Side-chain substitutions in an antibody Fv directed at a Pseudomonas DNA-binding protein

The starting design was an antibody Fv that sat across helices and adjoining loops of a Pseudomonas DNA-binding protein, making contact mainly through VH. All structures and binding effects described here were predicted rather than measured.

Target sequence: MPQEKIDLLRLQKPIRDEMNDLLRALNAASTREDIEAERAIQIESIQALQNTKRLRPADAEALFIIFDDAAEAKLENLP

Starting design: VH: EVQLVESGGGLVQPGGSLRLSCAASGFTLDQRILNWVRQAPGKGLEWVGEIIILDKYSTTHYAESVKGRFTISRDDSKNSLYLQMNSLKTEDTAVYYCARQQKWEQEDGQRHHVLDPWGQGTTVTVSS VL: DIVMTQTPLSLSVTPGQPASISCKSSQSFPEENPPPFGNWVLQKPGQSPQRLIYEIGNRYSGVPDRFSGSGSGTDFTLKISRVEAEDVGVYYCMQGIYAPTFGQGTKLEIK

Structure prediction before any mutation:
Amino acid sequence: MPQEKIDLLRLQKPIRDEMNDLLRALNAASTREDIEAERAIQIESIQALQNTKRLRPADAEALFIIFDDAAEAKLENLP
Amino acid sequence: EVQLVESGGGLVQPGGSLRLSCAASGFTLDQRILNWVRQAPGKGLEWVGEIIILDKYSTTHYAESVKGRFTISRDDSKNSLYLQMNSLKTEDTAVYYCARQQKWEQEDGQRHHVLDPWGQGTTVTVSS
Amino acid sequence: DIVMTQTPLSLSVTPGQPASISCKSSQSFPEENPPPFGNWVLQKPGQSPQRLIYEIGNRYSGVPDRFSGSGSGTDFTLKISRVEAEDVGVYYCMQGIYAPTFGQGTKLEIK
């Protein structure tokens, strides 16, 4: 489960809360268009944290993998 | 019942290579963070590197002292990690441990991270 | 790199007496919650390292209640209220915010 993978990382609370919000928004998406829109937001959010040095490159790399895999799994389960 | 067992240590000359193994039992490597930590004779603990395992994907990072020379990999069929050590130096002489990062969460949502379990260690000696 | 600095590096204690070990990190990570540097590792003579302590109030650690941890900001303390012979070994503080780093170790001996 994507939540368990996010929880594996040693994220500071404000960053962890932001990642949890991203996951919540992805989970609420129900169409291909909405899922792809959330993927774009996830990439932008993680890059912004990385660019402002609030997120170490290793954690950013892991988060990109976690969210990309979660979005692909949702797309595969669309009716 | 949760166990990590290192192997593959030995005597090697400077510039040589060696591959260490870390076999896990009692848990699978599908969603884990595992670490290699070393201890030079009579010295303290030094982190070497980590692998973040996210099912079929993984990422690695390394201490500056070993970056470019050491590589961590996994073999899911053997439930094992490897530490490939190249271009070994005398300062790489140490007991090498693998250790699992374990998360503990309290009722109020506070989180603590420890290394548990640790393996028994395997000794690498780099000497002419 | 986050450097962890321990004091003292060696400690000799009469059985039944208290002991205190301090640890400072080179980097601060301000948050409202307790600092993330509550981890201590013990290496008993001839053994591999093992986990020792979470911060005070963590009932899940399985660590004897004579051990307690505290800290704020960059400063952490491990206390042993009454040292026993089985407590001998080298104590390491550890940070796990990023890649783990360890203090130099504090050798605890019984005198």
């Amino acid at each position: 489960m994507p939540q368990e993978k996010i929880d594996l990382l040693r994220l500071q609370k404000p960053i962890r809360d932001e990642m949890n919000d991203l996951l919540r928004a992805l989970n609420a998406a129900s169409t291909r268009e909405d899922i792809e829109a959330e993927r774009a937001i996830q990439i932008e959010s993680i890059q912004a944290l990385q660019n402002t040095k609030r997120l170490r490159p290793a954690d950013a790399e892991a988060l990109f993998i976690i969210f990309d895999d979660a979005a692909e799994a949702k797309l595969e389960n669309l009716p | 019942e949760v166990q990590l067992v290192e192997s593959g240590g030995g005597l090697v000359q400077p510039g040589g290579s060696l591959r260490l193994s870390c076999a896990a039992s009692g848990f699978t490597l599908d969603q884990r963070i595992l670490n290699w930590v070393r201890q030079a004779p009579g010295k303290g603990l030094e982190w070497v590197g980590e692998i973040i395992i996210l099912d079929k994907y993984s990422t690695t990072h390394y201490a500056e002292s070993v970056k470019g020379r050491f590589t961590i990999s996994r073999d899911d069929s053997k439930n094992s990690l490897y530490l490939q050590m190249n271009s070994l130096k005398t300062e790489d002489t140490a007991v090498y441990y693998c250790a699992r990062q374990q998360k503990w969460e309290q009722e109020d949502g506070q989180r603590h991270h420890v290394l548990d379990p640790w393996g028994q260690g395997t000794t690498v000696t780099v000497s002419s | 790199d986050i450097v962890m600095t321990q004091t003292p590096l060696s400690l000799s204690v009469t059985p039944g007496q208290p002991a205190s070990i301090s640890c400072k990190s080179s980097q601060s990570f301000p948050e409202e919650n307790p600092p993330p540097f509550g981890n201590w590792v013990l290496q008993k003579p001839g053994q591999s390292p093992q986990r020792l302590i979470y911060e005070i109030g963590n009932r899940y650690s399985g660590v004897p209640d004579r051990f307690s941890g505290s800290g704020s900001g960059t400063d952490f303390t491990l206390k042993i209220s009454r040292v026993e012979a089985e407590d001998v070994g080298v104590y390491y503080c550890m940070q796990g915010i990023y890649a783990p780093t360890f203090g130099q170790g504090t050798k605890l001996e019984i005198k």

Numbering is sequential along each chain; binder residues carry the prefix VH or VL, and unprefixed residues belong to the target. CDR-H1 lay against Lys5 and Leu8, while CDR-H2 covered Lys5, Leu9 and the helical face from Ala58 to Ile66. CDR-H3 met Asp7, Arg10 and Arg16, and VL reached Arg10, Gln12 and Arg56.

The first round introduced VH Q31V, replacing a CDR-H1 glutamine that rested on Lys5. With valine in place, the target was predicted to be engaged better than by the starting design. VH Val31 touched Glu4, Lys5 and Leu8, suggesting that a compact nonpolar group suited this helical surface. The substitution was carried forward.

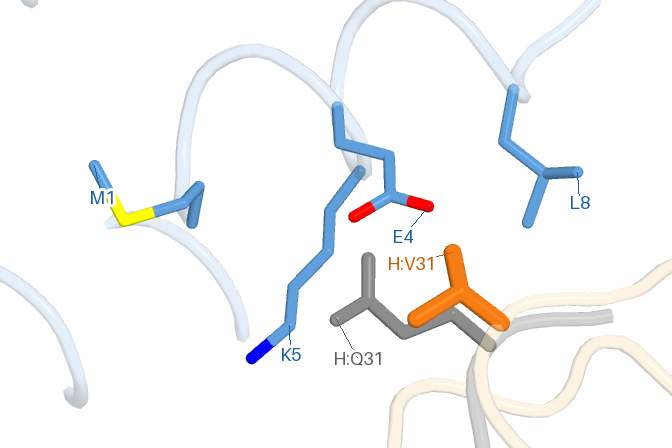
VH Q31V beside Glu4, Lys5 and Leu8, with the old side chain in gray, the new in orange and target residues in blue. In every panel, a dashed line is a polar contact in that particular model; the discussion ignores those that don't recur across predictions.

Round two made VL N33D, at a CDR-L1 asparagine with no persistent target contact. According to the model, this likely had no effect on binding, and it was not kept. The aspartate also found no steady partner.

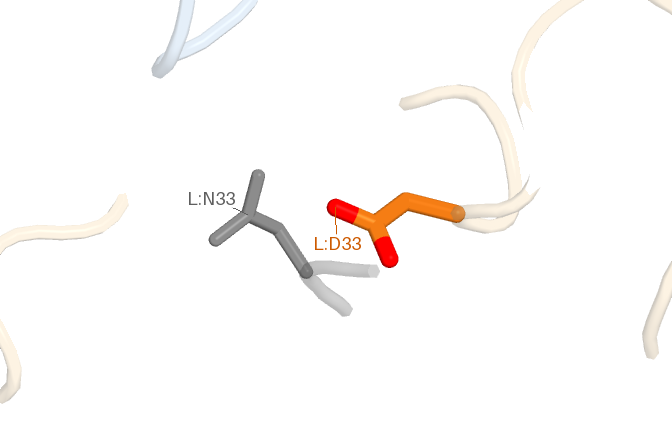
VL N33D, with the old binder laid onto the new pose and no target residue near enough to draw.

Round three combined VH K103Q + VL E31L. The CDR-H3 lysine had grazed Asp7, and the CDR-L1 glutamate had made no stable contact. The variant's predicted binding paralleled that of the best design so far, and it was set aside. VH Gln103 met Leu8, VL Leu31 lay against Gln12 and Pro14, and the VH Gly109 backbone hydrogen-bonded to Arg16, but these additions brought no evident benefit.

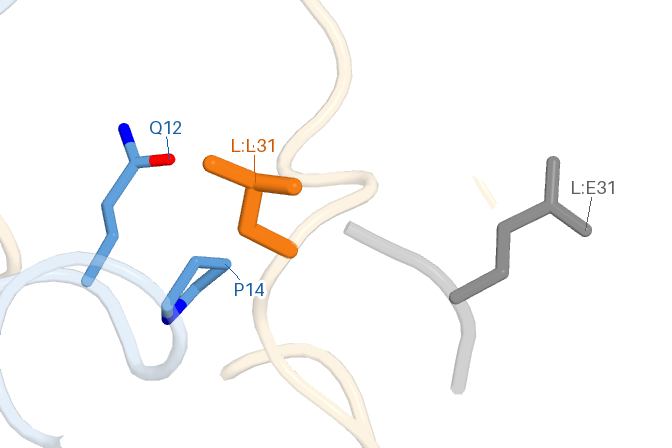
VL E31L near Gln12 and Pro14, with the old binder laid onto the new pose.

Round four tested VH V31N+R32F+Q101E with VL N33E. VH Val31 had touched Glu4, Lys5 and Leu8, VH Arg32 had brushed Leu8, VH Gln101 had hydrogen-bonded to Arg10 and the Leu8 backbone, and VL Asn33 had been unengaged. With these substitutions, modelled engagement was about as good as for the best design so far, which was retained. VH Glu101 and VL Glu33 formed salt bridges with Arg10 and Arg16 respectively, while VH Asn31 kept only Lys5. The new charge pairs may have offset lost packing and hydrogen bonding.

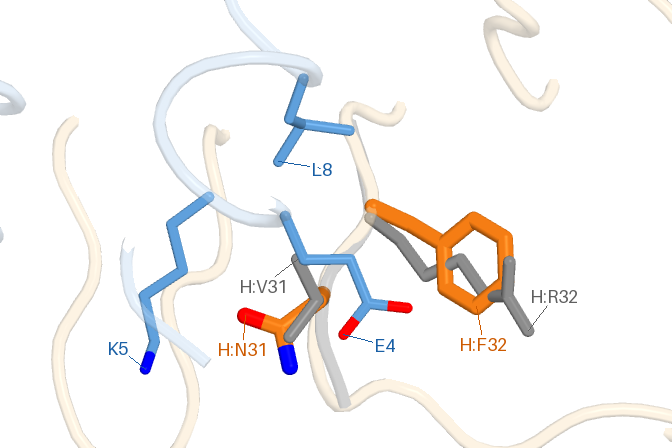
VH V31N+R32F with Glu4, Lys5 and Leu8.

Round five joined VH R32S+Y57R+K103Q to VL N33D. VH Tyr57, in CDR-H2, had lain on Ile65 and Asp69; VH Arg32 and VH Lys103 had skimmed Leu8 and Asp7 respectively, and VL Asn33 had lacked a partner. The model indicated that the combination likely enhanced binding, and it was adopted whole. VH Arg57 kept the Ile65 contact and formed salt bridges with Asp68 and Asp69, VH Gln103 met Leu8, and VL Asp33 reached Gln12 and the Lys13 backbone. CDR-H3 gained hydrogen bonds to the Asp7 and Leu9 backbones, although VH Val31 left Leu8 and VH Asp55 lost its salt bridge to Lys5. Arginine plausibly suited the acidic patch, but its contribution was not isolated.

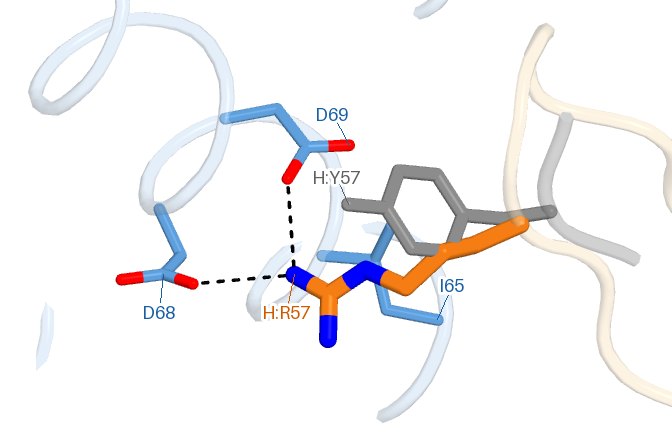
VH Y57R with Ile65, Asp68 and Asp69.

Round six made VH D55E+T59R in CDR-H2, where the aspartate had only brushed Lys5 and the threonine had rested on Glu61. In predicted binding, the variant underperformed the best design so far by a wide margin and was rejected. VH Glu55 formed a salt bridge with Lys5, as did VH Arg59 with Glu61, while VH Arg111 lost its hydrogen bond to the Asp7 backbone. These contacts did not explain so large a decline.

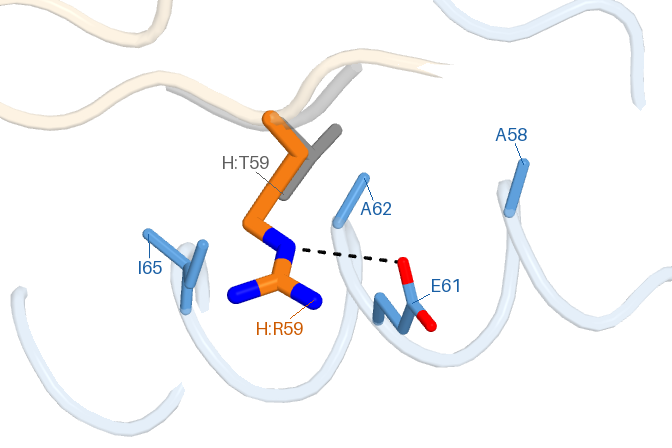
VH T59R with Ala58, Glu61, Ala62 and Ile65.

Round seven brought VH S32Y+L54V+R57V with VL D33Y. VH Ser32 had grazed Leu8, VH Leu54 had nestled among Lys5, Ala62, Ile65 and Ile66, VH Arg57 had paired with the acidic patch, and VL Asp33 had met Gln12 and Lys13. With these in place, the target was predicted to be engaged far worse, and none was kept. The variant could not be placed reliably, so a cost from the shorter side chain at VH position 54 or the missing arginine charge remained conjecture.

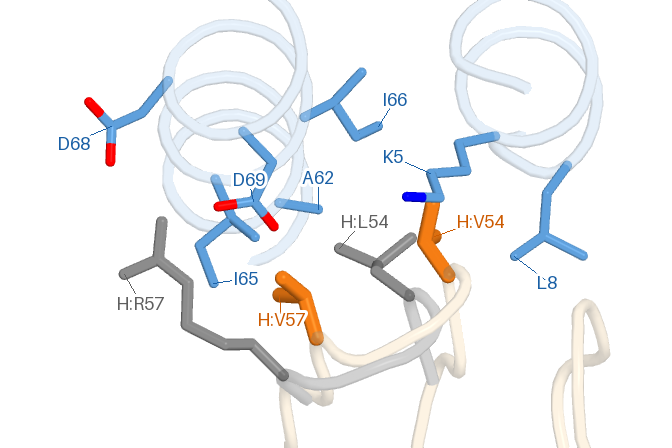
VH L54V+R57V laid onto the earlier design's pose, near Lys5, Ile65, Ile66, Asp68 and Asp69.

Round eight altered CDR-L3 with VL G96Y+I97L. The glycine backbone had hydrogen-bonded to Arg10, which the isoleucine had scarcely reached. By the model's account, the pair likely enhanced binding, and both were carried forward. VL Tyr96 preserved the backbone bond and added packing and further hydrogen bonding to Arg10, while VH Gln101 ceased to lie against that residue. VL Leu97 remained marginal, so fuller enclosure of Arg10 by tyrosine was a reasonable explanation, though untested alone.

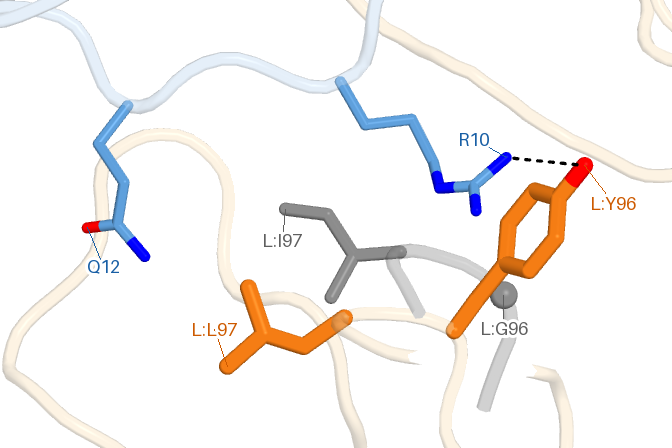
VL G96Y+I97L with Arg10 and Gln12.

Round nine tested VL Y98D, replacing a CDR-L3 tyrosine that leaned on Arg56. The variant's computed binding paralleled that of the best design so far, and tyrosine stayed. VL Asp98 formed a salt bridge with Arg56 and bonded to Arg10 through its backbone, perhaps an even exchange for aromatic packing.

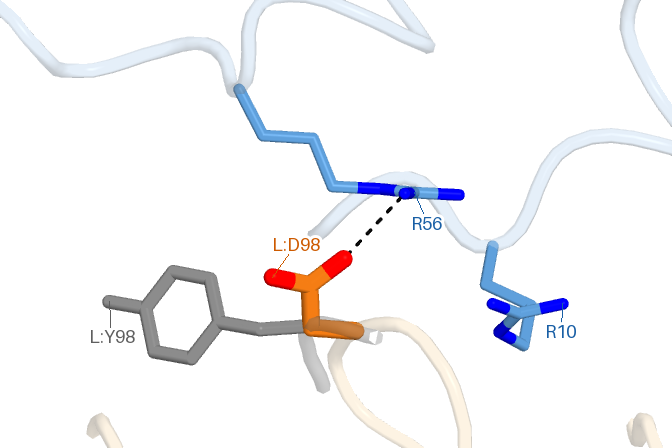
VL Y98D with Arg10 and Arg56.

Round ten made VH I33L, at a CDR-H1 residue lying against Leu8. With leucine in place, the target was predicted to be engaged about as well as before, and isoleucine was retained. The Leu8 contact persisted, suggesting that either aliphatic shape sufficed.

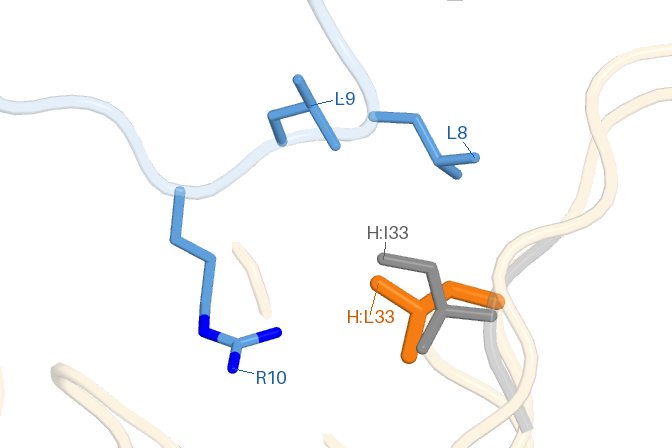
VH I33L with Leu8, Leu9 and Arg10.

Round eleven introduced VH E50W, at a CDR-H2 glutamate then salt-bridged to Arg56. The model suggested that this likely diminished binding, and it was discarded. The tryptophan merely grazed Ala58, and VH Gln101 lost its hydrogen bonds to Leu8 and Arg10. The bulky neutral ring probably both removed a useful charge pair and disturbed its neighbours.

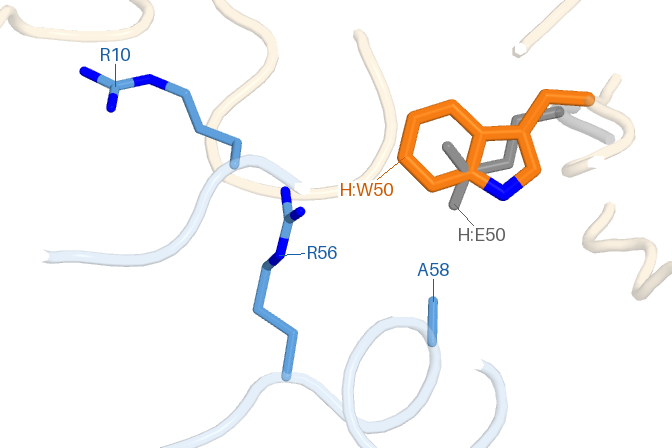
VH E50W with Arg10, Arg56 and Ala58.

Round twelve made VH V114T, at a CDR-H3 position without sustained target contact. The variant's predicted binding matched that of the best design so far, which stood. The threonine likewise stayed off the target, and VH His113 lost its packing against Leu9 without evident cost.

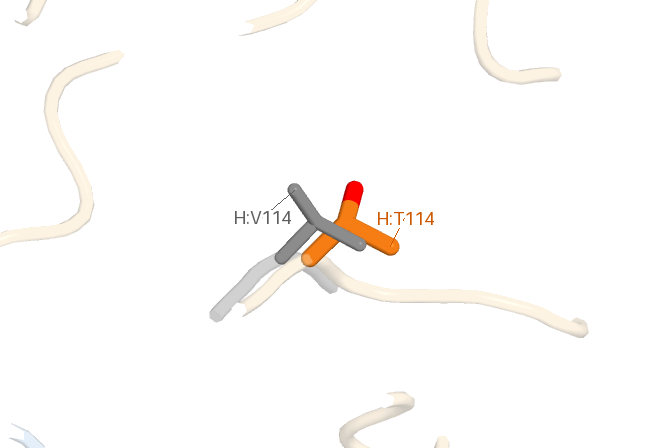
VH V114T, with no target residue near enough to draw.

Round thirteen combined VH I33F+L54R+D55Q with VL Y96R. The original residues had touched, in order, Leu8, the patch around Ile65 and Ile66, Lys5 (faintly) and Arg10. With these substitutions, modelled engagement was far worse, and the variant was dropped. No dependable pose emerged. Arginines facing a largely nonpolar patch and the positive Arg10 may have been unfavorable, but the causes could not be separated.

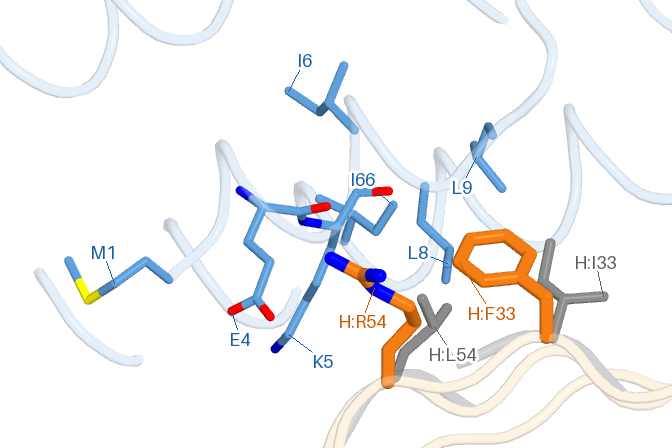
VH I33F+L54R laid onto the earlier design's pose, near Lys5, Leu8, Leu9 and Ile66.

Round fourteen tested VH L54F + VL E32S. The leucine had contacted Lys5, Ala62, Ile65 and Ile66, and the CDR-L1 glutamate had skimmed Gln12. According to the model, the pair likely diminished binding, and neither was kept. VH Phe54 touched the same residues and VH Asp55 regained its salt bridge to Lys5, but VH Arg57 lost its bridge to Asp68. The larger ring may have shifted CDR-H2.

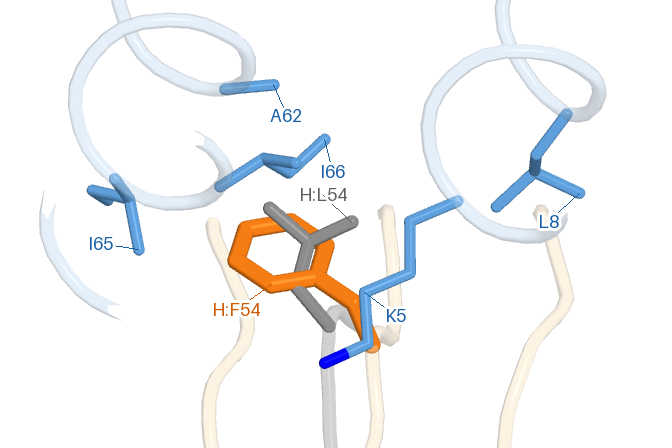
VH L54F with Lys5, Ala62, Ile65 and Ile66.

Round fifteen joined VH L54F+T59S+G109E to VL L97V. VH Leu54 had occupied the same patch, VH Thr59 had rested on Glu61, VH Gly109 had brushed Arg16, and VL Leu97 had grazed Arg10, Gln12 and Arg56. The variant underperformed the best design so far in predicted binding and was rejected. VH Ser59 hydrogen-bonded to the Ala58 backbone, VH Glu109 found no steady partner, and VH Gln101 lost its bond to Leu8. The Asp68 bridge again disappeared, consistent with an effect of phenylalanine, although that substitution was never tested alone.

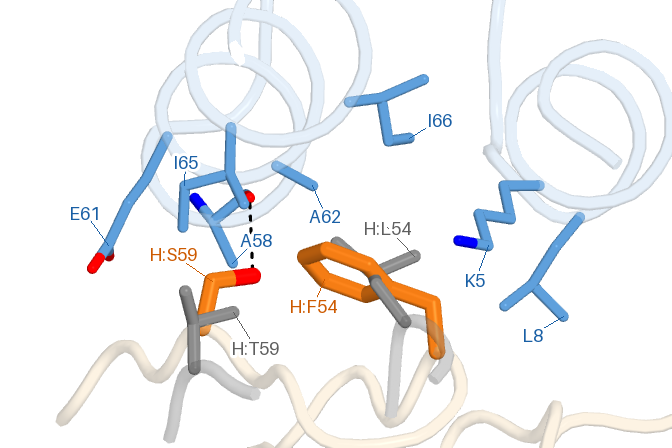
VH L54F+T59S with Lys5, Ala58, Glu61, Ala62, Ile65 and Ile66.

The best design overall was that of round eight, carrying VH Q31V+R32S+Y57R+K103Q and VL N33D+G96Y+I97L. Its interface was modelled with confidence, and its predicted binding was far better than that of the starting design.

Final design: VH: EVQLVESGGGLVQPGGSLRLSCAASGFTLDVSILNWVRQAPGKGLEWVGEIIILDKRSTTHYAESVKGRFTISRDDSKNSLYLQMNSLKTEDTAVYYCARQQQWEQEDGQRHHVLDPWGQGTTVTVSS VL: DIVMTQTPLSLSVTPGQPASISCKSSQSFPEEDPPPFGNWVLQKPGQSPQRLIYEIGNRYSGVPDRFSGSGSGTDFTLKISRVEAEDVGVYYCMQYLYAPTFGQGTKLEIK

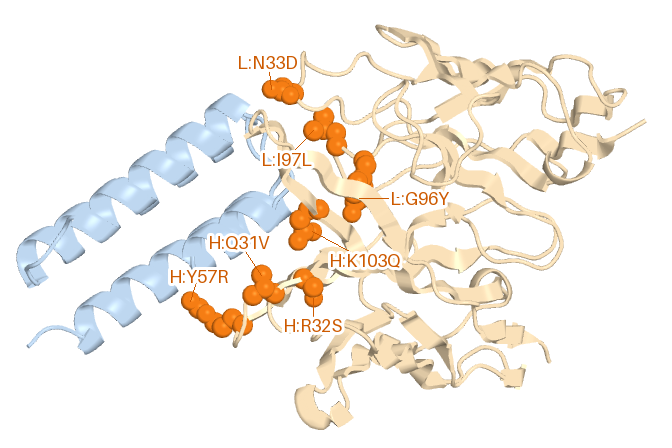
The final complex, with the target in pale blue, the binder in pale orange and side chains differing from the start as orange spheres.

Taken together, the predictions favored modest aliphatic side chains against the target's helices: valine at VH 31 beside Glu4 and Lys5, isoleucine or leucine at VH 33 on Leu8, and leucine at VH 54 against Ala62, Ile65 and Ile66. Around these, they favored complementary charge, with VH Glu50 at Arg56 and, within a combined change, VH Arg57 at Asp68 and Asp69. In the preferred design, VH Gln101, VH Arg111 and VH His113 hydrogen-bonded along Asp7 to Arg10, and VL Tyr96 offered Arg10 a polar aromatic partner. The predictions disfavored tryptophan at VH 50, the lengthening of VH 55 and VH 59 together, and every combination that replaced VH Leu54. Additional salt bridges or peripheral contacts did not in themselves ensure better predicted binding.